The starting design was a 117-residue nanobody (VHH) seated against a largely helical face of a RelE/ParE family toxin, from a type II toxin-antitoxin system of Clostridium perfringens.

Target: MKLEITSTAIMHLSEISAYYANNVTKDKAREVILGITDSLNILKEFPMLGRAIPYVEGYRGHLCYKNYIAIYKVANDVIYVYGIFNCKQDYTSILKNLLSKTKN

Starting nanobody: EVQLVESGGGLVQTGGSLRLSCTASGSIFNFKFMGWYRQVPGTQYELVAGIFSDGSTKYEDSVKGRFTISRDNAKNTLYLQMNSLKPEDTGMYYCAGFDRETLSFSWGQGTQVTVSS

Predicted complex (target, then binder):
């Protein structure tokens, strides 16, 4: 199955990369991003591996690389990754707000 | 692995212009996103301007109307045209790209921009 990382998710990855490059090292930033994206590649084989997200029908959460969760949806034989969040964030509320803005 | 090399930085007076280039060692066709980031000493990296493979762009508010990002896939090069430069624009500028096939970011080594008052 094909994996499609949205513009929003790419921006989340870039923020994570910049955080570690600034606060730890560039090598650590590379390690973290590769850890997250390797975890995303697993979804190509197991697209239903993530758990369904309450209140956001059709969306699933996949735990990635320690403390991150990928928010994704499977549609038309494509896996769309809409965001990469820290597990402790209120990503359900964030996602609901983003989806309500794309409606009208 | 594609290597990114920035050029075009330098010293310029307030109100001046610079054009940054980021040349890739290979094809940039698979970069779904390319962007310019800057770090002012003592601050965090920030996205200055980004361009997606569909042509859509994103600019940091403080540079809107002054900076223009563009990419030339035939030359494997990303550009940043910087006009009306201010001392606040001083920093190290980095080129980065997200490859949709390898799912990784590539980062350049940076080019220094210094804007004198």
């Amino acid at each position: 199955m094909k994996l499609e990382i949205t513009s929003t998710a790419i921006m989340h990855l870039s923020e994570i990369s910049a955080y570690y490059a600034n606060n730890v090292t560039k090598d650590k930033a590379r390690e973290v991003i590769l850890g997250i994206t390797d975890s995303l590649n697993i979804l190509k084989e197991f697209p239903m591996l993530g758990r369904a997200i309450p209140y956001v029908e059709g969306y699933r959460g996949h735990l990635c690389y320690k403390n991150y969760i990928a928010i994704y949806k499977v549609a038309n034989d494509v896996i769309y990754v809409y965001g990469i969040f820290n597990c402790k964030q209120d990503y359900t509320s964030i996602l609901k707000n983003l989806l309500s803005k794309t409606k009208n | 692995e594609v290597q990114l090399v920035e050029s075009g930085g330098g010293l310029v007076q307030t109100g001046g212009s610079l054009r940054l280039s980021c040349t890739a060692s290979g094809s940039i066709f698979n970069f779904k996103f390319m962007g310019w980031y800057r770090q002012v000493p003592g601050t965090q990296y920030e996205l200055v301007a980004g361009i997606f493979s569909d042509g859509s762009t994103k600019y940091e508010d403080s540079v809107k109307g002054r900076f223009t990002i563009s990419r030339d896939n035939a030359k494997n090069t990303l550009y940043l045209q910087m006009n009306s430069l201010k001392p606040e624009d001083t920093g190290m500028y980095y080129c980065a790209g997200f490859d949709r096939e390898t799912l990784s970011f590539s980062w350049g080594q940076g080019t220094q921009v210094t804007v004198s008052s």

Every structure and outcome here reflects a computed view of the interface, with nothing measured at the bench. Numbering runs sequentially along each chain rather than following an antibody scheme.

The binder's F33 (CDR1), F52 (CDR2), F98 and F105 (both CDR3) covered a hydrophobic patch around target I10, M11 and L13. Its K32 formed a salt bridge with target E4, and its L103 backbone hydrogen-bonded to target T37. The framework took part too: Y37 and Q39 hydrogen-bonded to target S14 and N22, and E1 paired with target R30. This design was the initial reference, the best so far, on which variants were built and judged.

## Variant 1

The F33W/F52I/S104I/F105D change seemed to hurt predicted binding badly. The complex could not be modelled reliably, leaving the new contacts unknown. F105 had lain against target L13 and S14, where burying an aspartate would probably be costly, though three other mutations came with it.

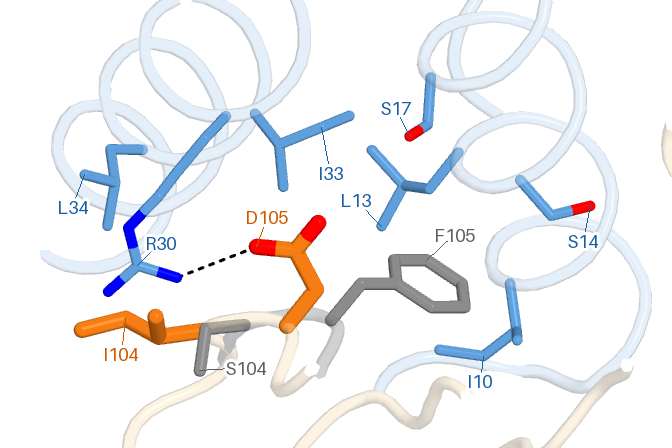
F105D and S104I near target L13, S14 and L34, with old side chains gray, new ones orange and target residues blue. Throughout, dashed lines are the polar contacts of just the one model drawn; the text goes by what most predictions agree on, which may be fewer bonds.

## Variant 2

With K32R/F33M/F52S/K58W on the binder, predicted binding fell far below the reference. No dependable pose emerged. Both rings covering target I10 and M11 were gone, and serine in particular offers little to a greasy surface.

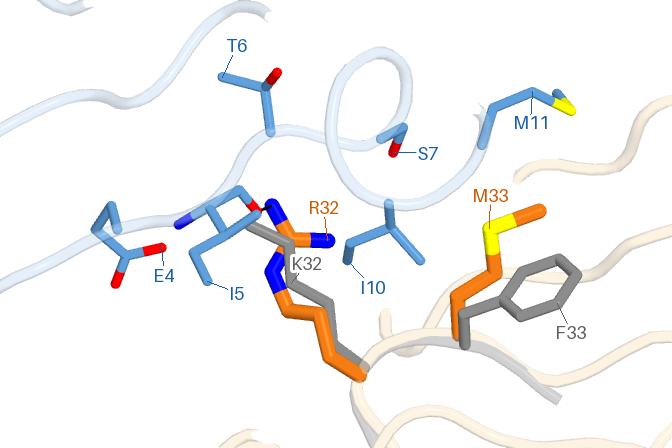
K32R and F33M with target E4, I10 and M11.

## Variant 3

What F52N/L103Y/F105W produced was much weaker predicted binding. Placement was uncertain, but a polar amide may have suited target I10 and M11 poorly, and the larger CDR3 side chains may have crowded target T37 and S14.

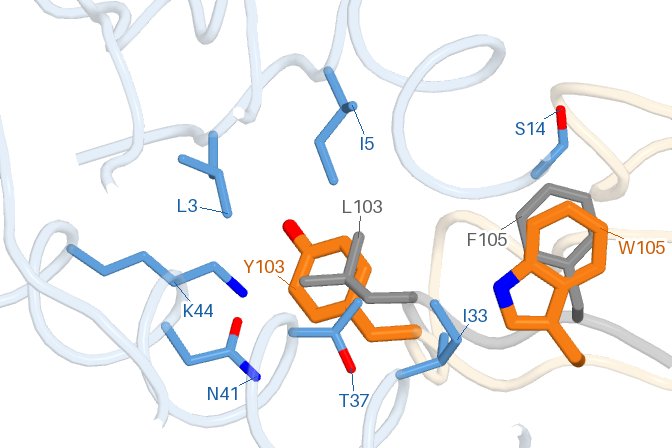
L103Y and F105W with target S14, I33 and T37.

## Variant 4

The F52M/L103R/S104G change was predicted to hurt severely. The model gave no trustworthy contacts. Methionine kept CDR2 hydrophobic but lacked the flat ring, arginine brought charge where leucine had met target T37, and glycine may have loosened CDR3.

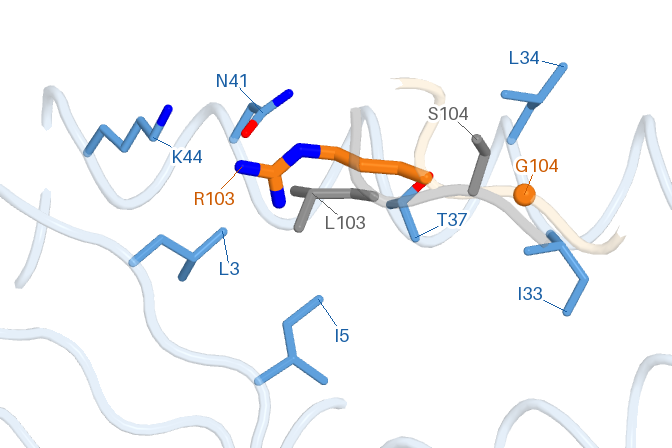
L103R and S104G near target L34 and T37.

## Variant 5

K32A/F52S/L103F/F105W took computed binding far down from the reference. Alanine could not keep the salt bridge to target E4, nor serine match a ring's coverage of target I10 and M11. Without a reliable structure, neither loss could be singled out.

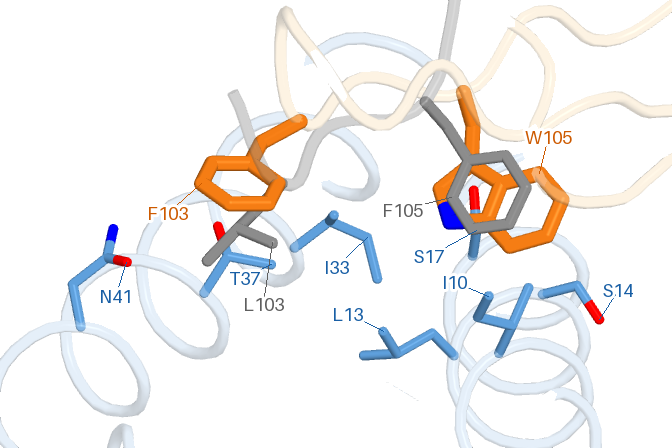
L103F and F105W alongside target L13, S14 and T37.

## Variant 6

What K32S/F98Y/L103F gave was far weaker modelled binding. The pose became doubtful even with F33, F52 and F105 intact. F98 had sat among target I5, I10 and L13, nonpolar company that might not accommodate an added hydroxyl.

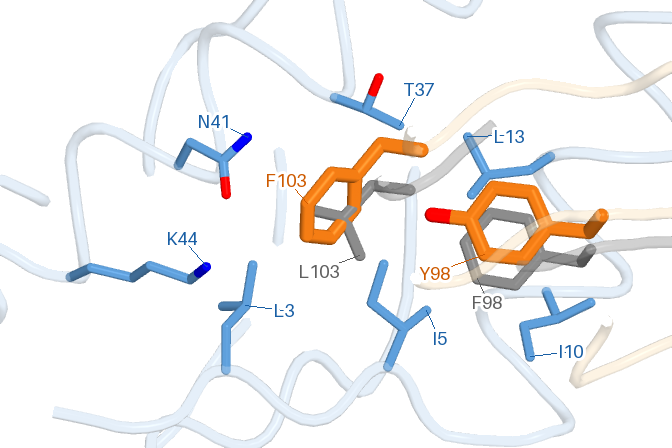
L103F and F98Y with target I5, I10, L13 and T37.

## Variant 7

The K32A/L103I/F105S change appeared very damaging to predicted binding. No convincing arrangement was found. Losing both the lysine that reached target E4 and the ring against target L13 may have weakened two parts of the interface together.

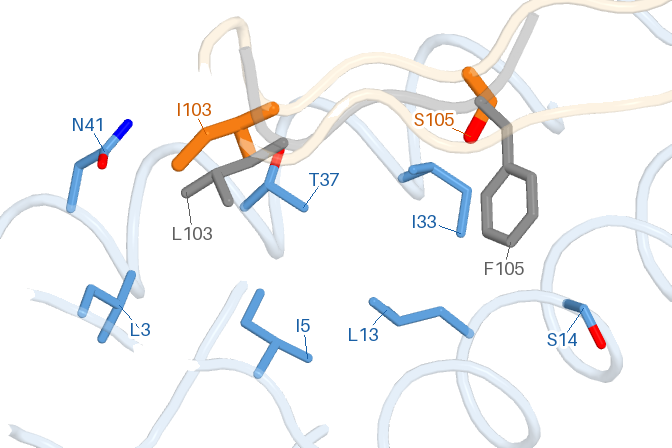
L103I and F105S, laid onto the reference pose, near target L13, S14 and T37.

## Variant 8

With F52M/S104P/F105M, expected binding dropped steeply against the reference. The binder's position was unresolved. S104 had only grazed target L34, but proline could have distorted CDR3, while two rigid contact rings became flexible chains.

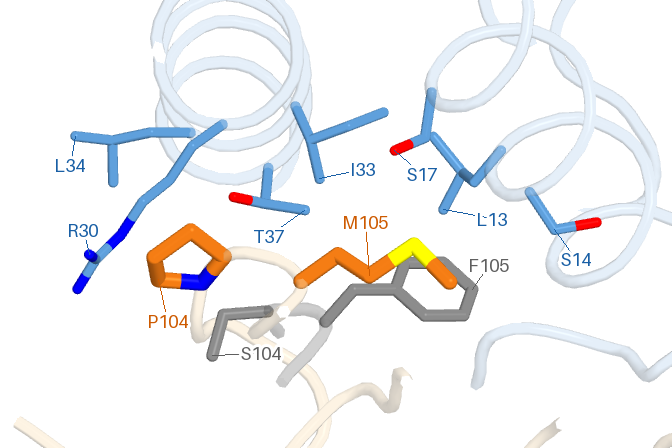
F105M and S104P beside target L13, S14 and L34.

## Variant 9

K32R/F33M/F98L/L103V yielded much weaker predicted binding. These mutations preserved charge and hydrophobicity, yet the model could not settle the complex. Shape may have mattered, since two rings around target I10 went at once.

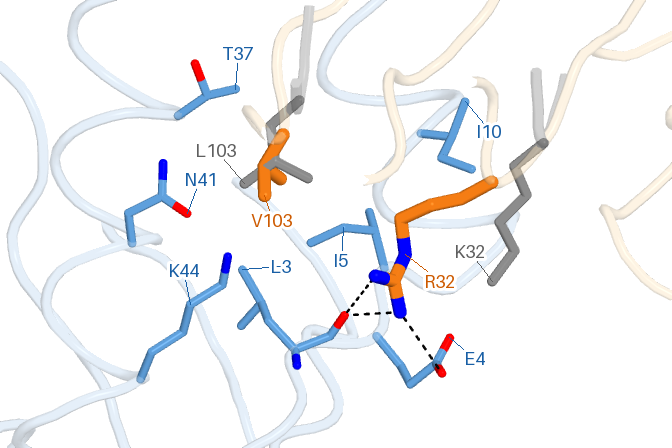
L103V and K32R with target E4, I5 and T37.

## Variant 10

The K32Y/F33G/F98K/S104A change looked very harmful in the prediction. Glycine removed the side chain covering target I10 and M11, and lysine put a charge at a position that had faced target I5 and L13. Both were plausible causes, with no firm geometry to check them against.

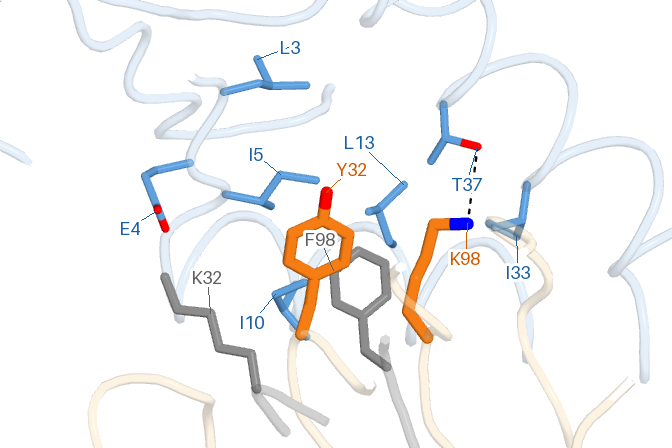
K32Y and F98K near target E4, I5, I10 and L13.

## Variant 11

K32P/F52Y/F98V left modelled binding far below the reference. The new contacts could not be read. Proline may have bent CDR1 next to F33, while two other side chains meeting target I10 changed shape.

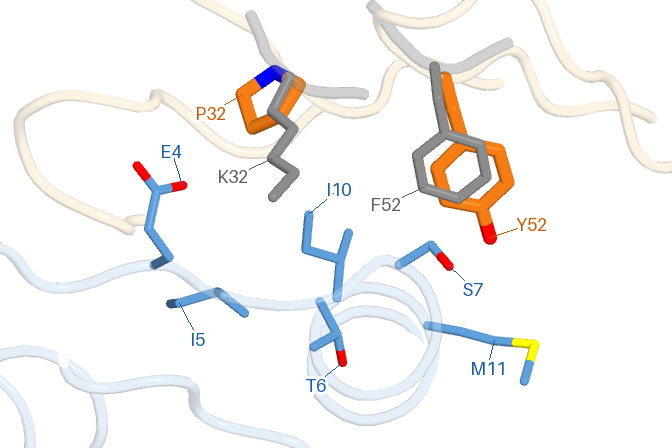
K32P and F52Y with target E4, S7, I10 and M11.

## Variant 12

What K32Y/K58W/F98T/L103Y produced was a large loss of predicted binding, so the starting design remained the reference. The pose was again unreliable. Bulky aromatics replaced residues that had met target E4, M11 and T37, perhaps more than the interface could fit.

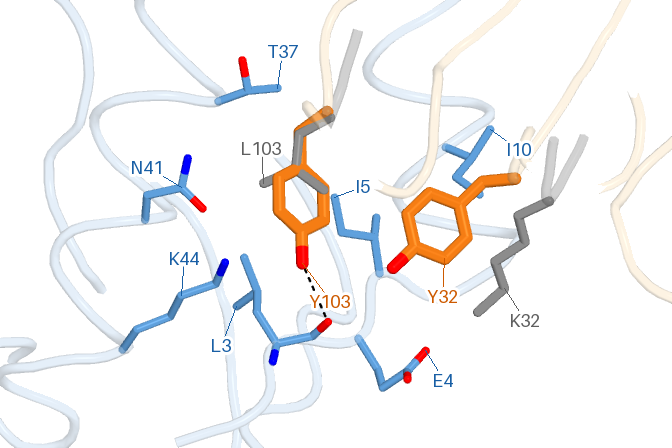
L103Y and K32Y alongside target E4, I5 and T37.

## Variant 13

The D54S/F98L/R100K/L103T change seemed to help predicted binding, and all four mutations entered the new reference. L98 still rested on target I10, while T103 touched and hydrogen-bonded to target T37. Binder positions 54 (CDR2) and 100 (CDR3) made no consistent contact before or after.

Elsewhere, the binder's S104, F105 and W107 gained packing against target L34, S17 and A21, respectively. F105 left target L13, and K32 lost its salt bridge to target E4 and its hydrogen bond to the target I5 backbone. Smaller CDR3 side chains may have let the binder settle differently against the helices, but no mutation was isolated.

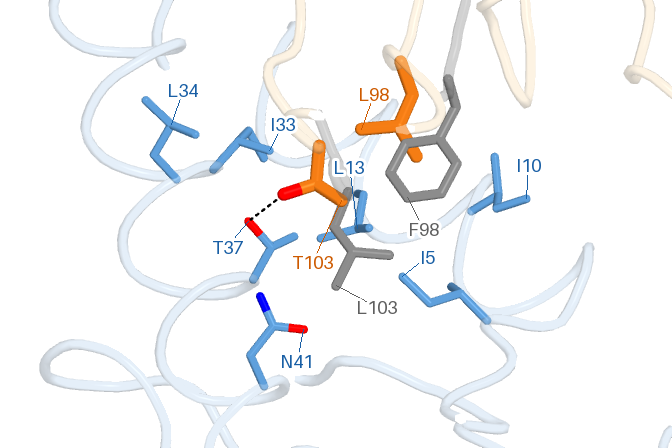
L103T and F98L with target I10, L13 and T37.

## Variant 14

With K32L/T103L/S104T, predicted binding rose above the reference, and this variant took its place. Restored L103 regained the backbone hydrogen bond to target T37 and now also reached target I5, a good nonpolar match. L32 only brushed target I5 and I10, and T104 met target L34 more lightly than serine had. Having already lost its salt bridge, K32 was perhaps dispensable, though the gain belonged to the three mutations jointly.

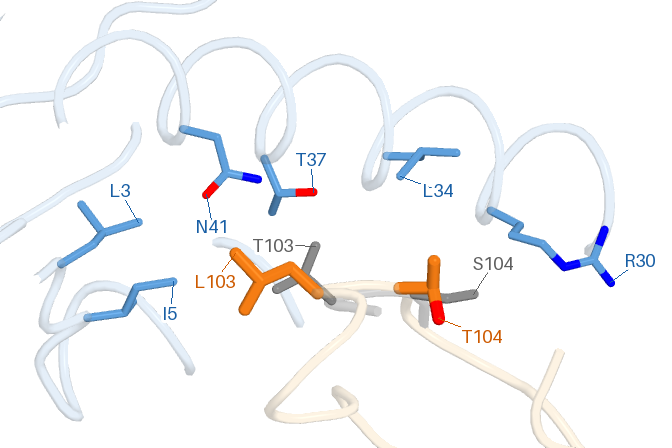
T103L and S104T near target I5, L34 and T37.

## Variant 15

What F33L/F52Y/T102Q/F105V gave was far weaker computed binding than the new reference. No credible pose remained. T102, in CDR3, had scarcely met target L34, so suspicion fell more on the three altered phenylalanines, including F105, which had spanned target S14, S17 and I33.

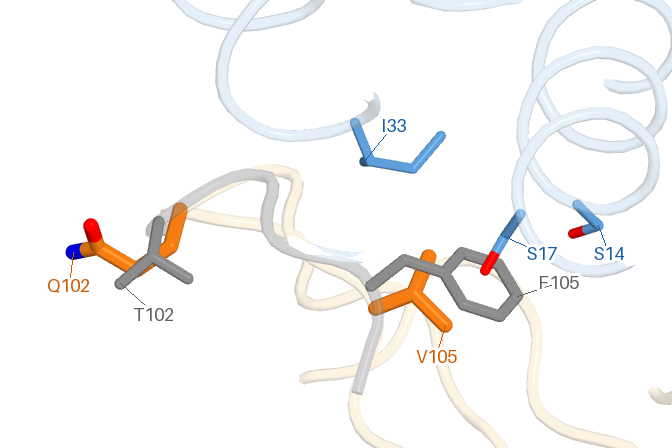
F105V and T102Q with target S14, S17 and I33.

## Variant 16

The F33S/T102D/T104I/F105V change was predicted to hurt greatly. The interface was left undefined. Serine probably covered target I10 and M11 poorly, and valine was likely too short to stand in for the F105 ring.

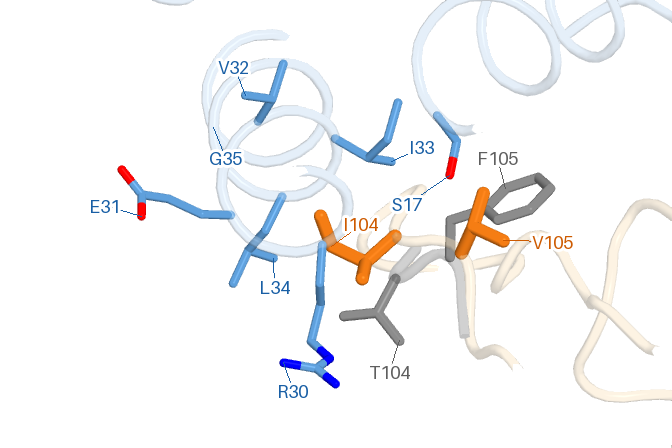
F105V and T104I, superimposed on the reference pose, near target S17, I33 and L34.

## Variant 17

F52L/L98M/L103H sent expected binding far below the reference. Histidine is more polar than the leucine that had met target I5, and CDR2 lost its ring against target S7, I10 and M11. The model was too uncertain to distinguish these explanations.

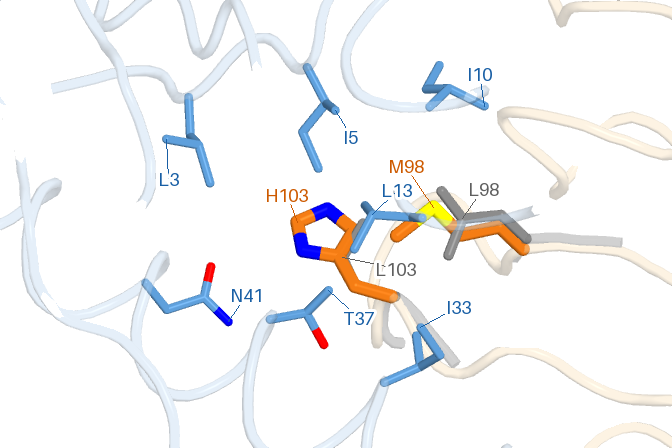
L103H and L98M beside target I5, I10 and T37.

## Variant 18

L32I/F33H/L98A/F105V produced much weaker predicted binding, and the reference stood. The binder could not be placed with assurance. L32 and L98 had made only glancing contacts, so a more polar ring at binder position 33 and a shorter side chain at 105 seemed the likelier causes.

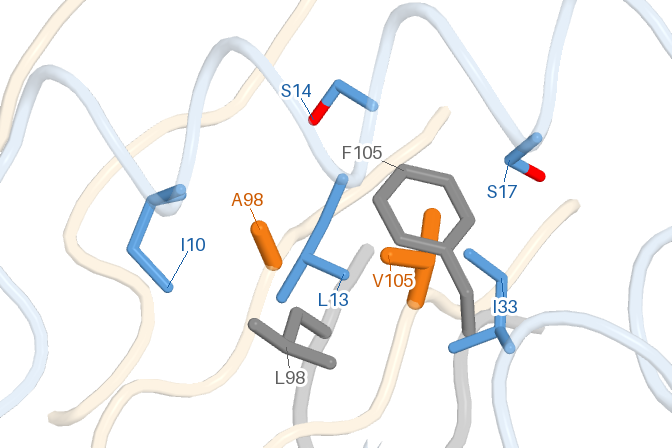
F105V and L98A with target I10, S14, S17 and I33.

## The final design and its site

Variant 14 was the best overall, with a confidently modelled interface and far better predicted binding than the start. It carried K32L/D54S/F98L/R100K/S104T, position 103 having returned to leucine.

Final nanobody: EVQLVESGGGLVQTGGSLRLSCTASGSIFNFLFMGWYRQVPGTQYELVAGIFSSGSTKYEDSVKGRFTISRDNAKNTLYLQMNSLKPEDTGMYYCAGLDKETLTFSWGQGTQVTVSS

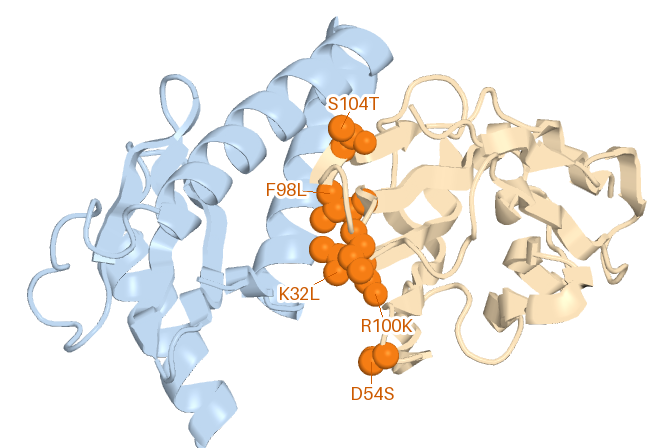
The final complex, with the target pale blue, the binder pale orange and side chains differing from the start as orange spheres.

The predictions favored a binder with phenylalanines at 33 and 52 over target I10 and M11, and another at 105 against target S14, S17 and I33. Leucine at 103 combined packing against target I5 with a backbone hydrogen bond to target T37, though threonine also appeared there in an improved design. Leucine sufficed at 32 and 98, and the salt bridge to target E4 was not required.

Around this core, the binder's K58 lay against target M11. Framework E1, Y37, Q39, Y45 and W107 supplied polar partners for target R30, S14, N22, K26 and S17, respectively, although none of these five was varied.

The predictions disfavored every variant that replaced F33, F52 or F105, put an aromatic or charged residue at 103, or made 98 polar. Since mutations always came in groups, these are patterns rather than single-residue rules: keep the three rings, and pair them with modest aliphatic side chains in CDR3.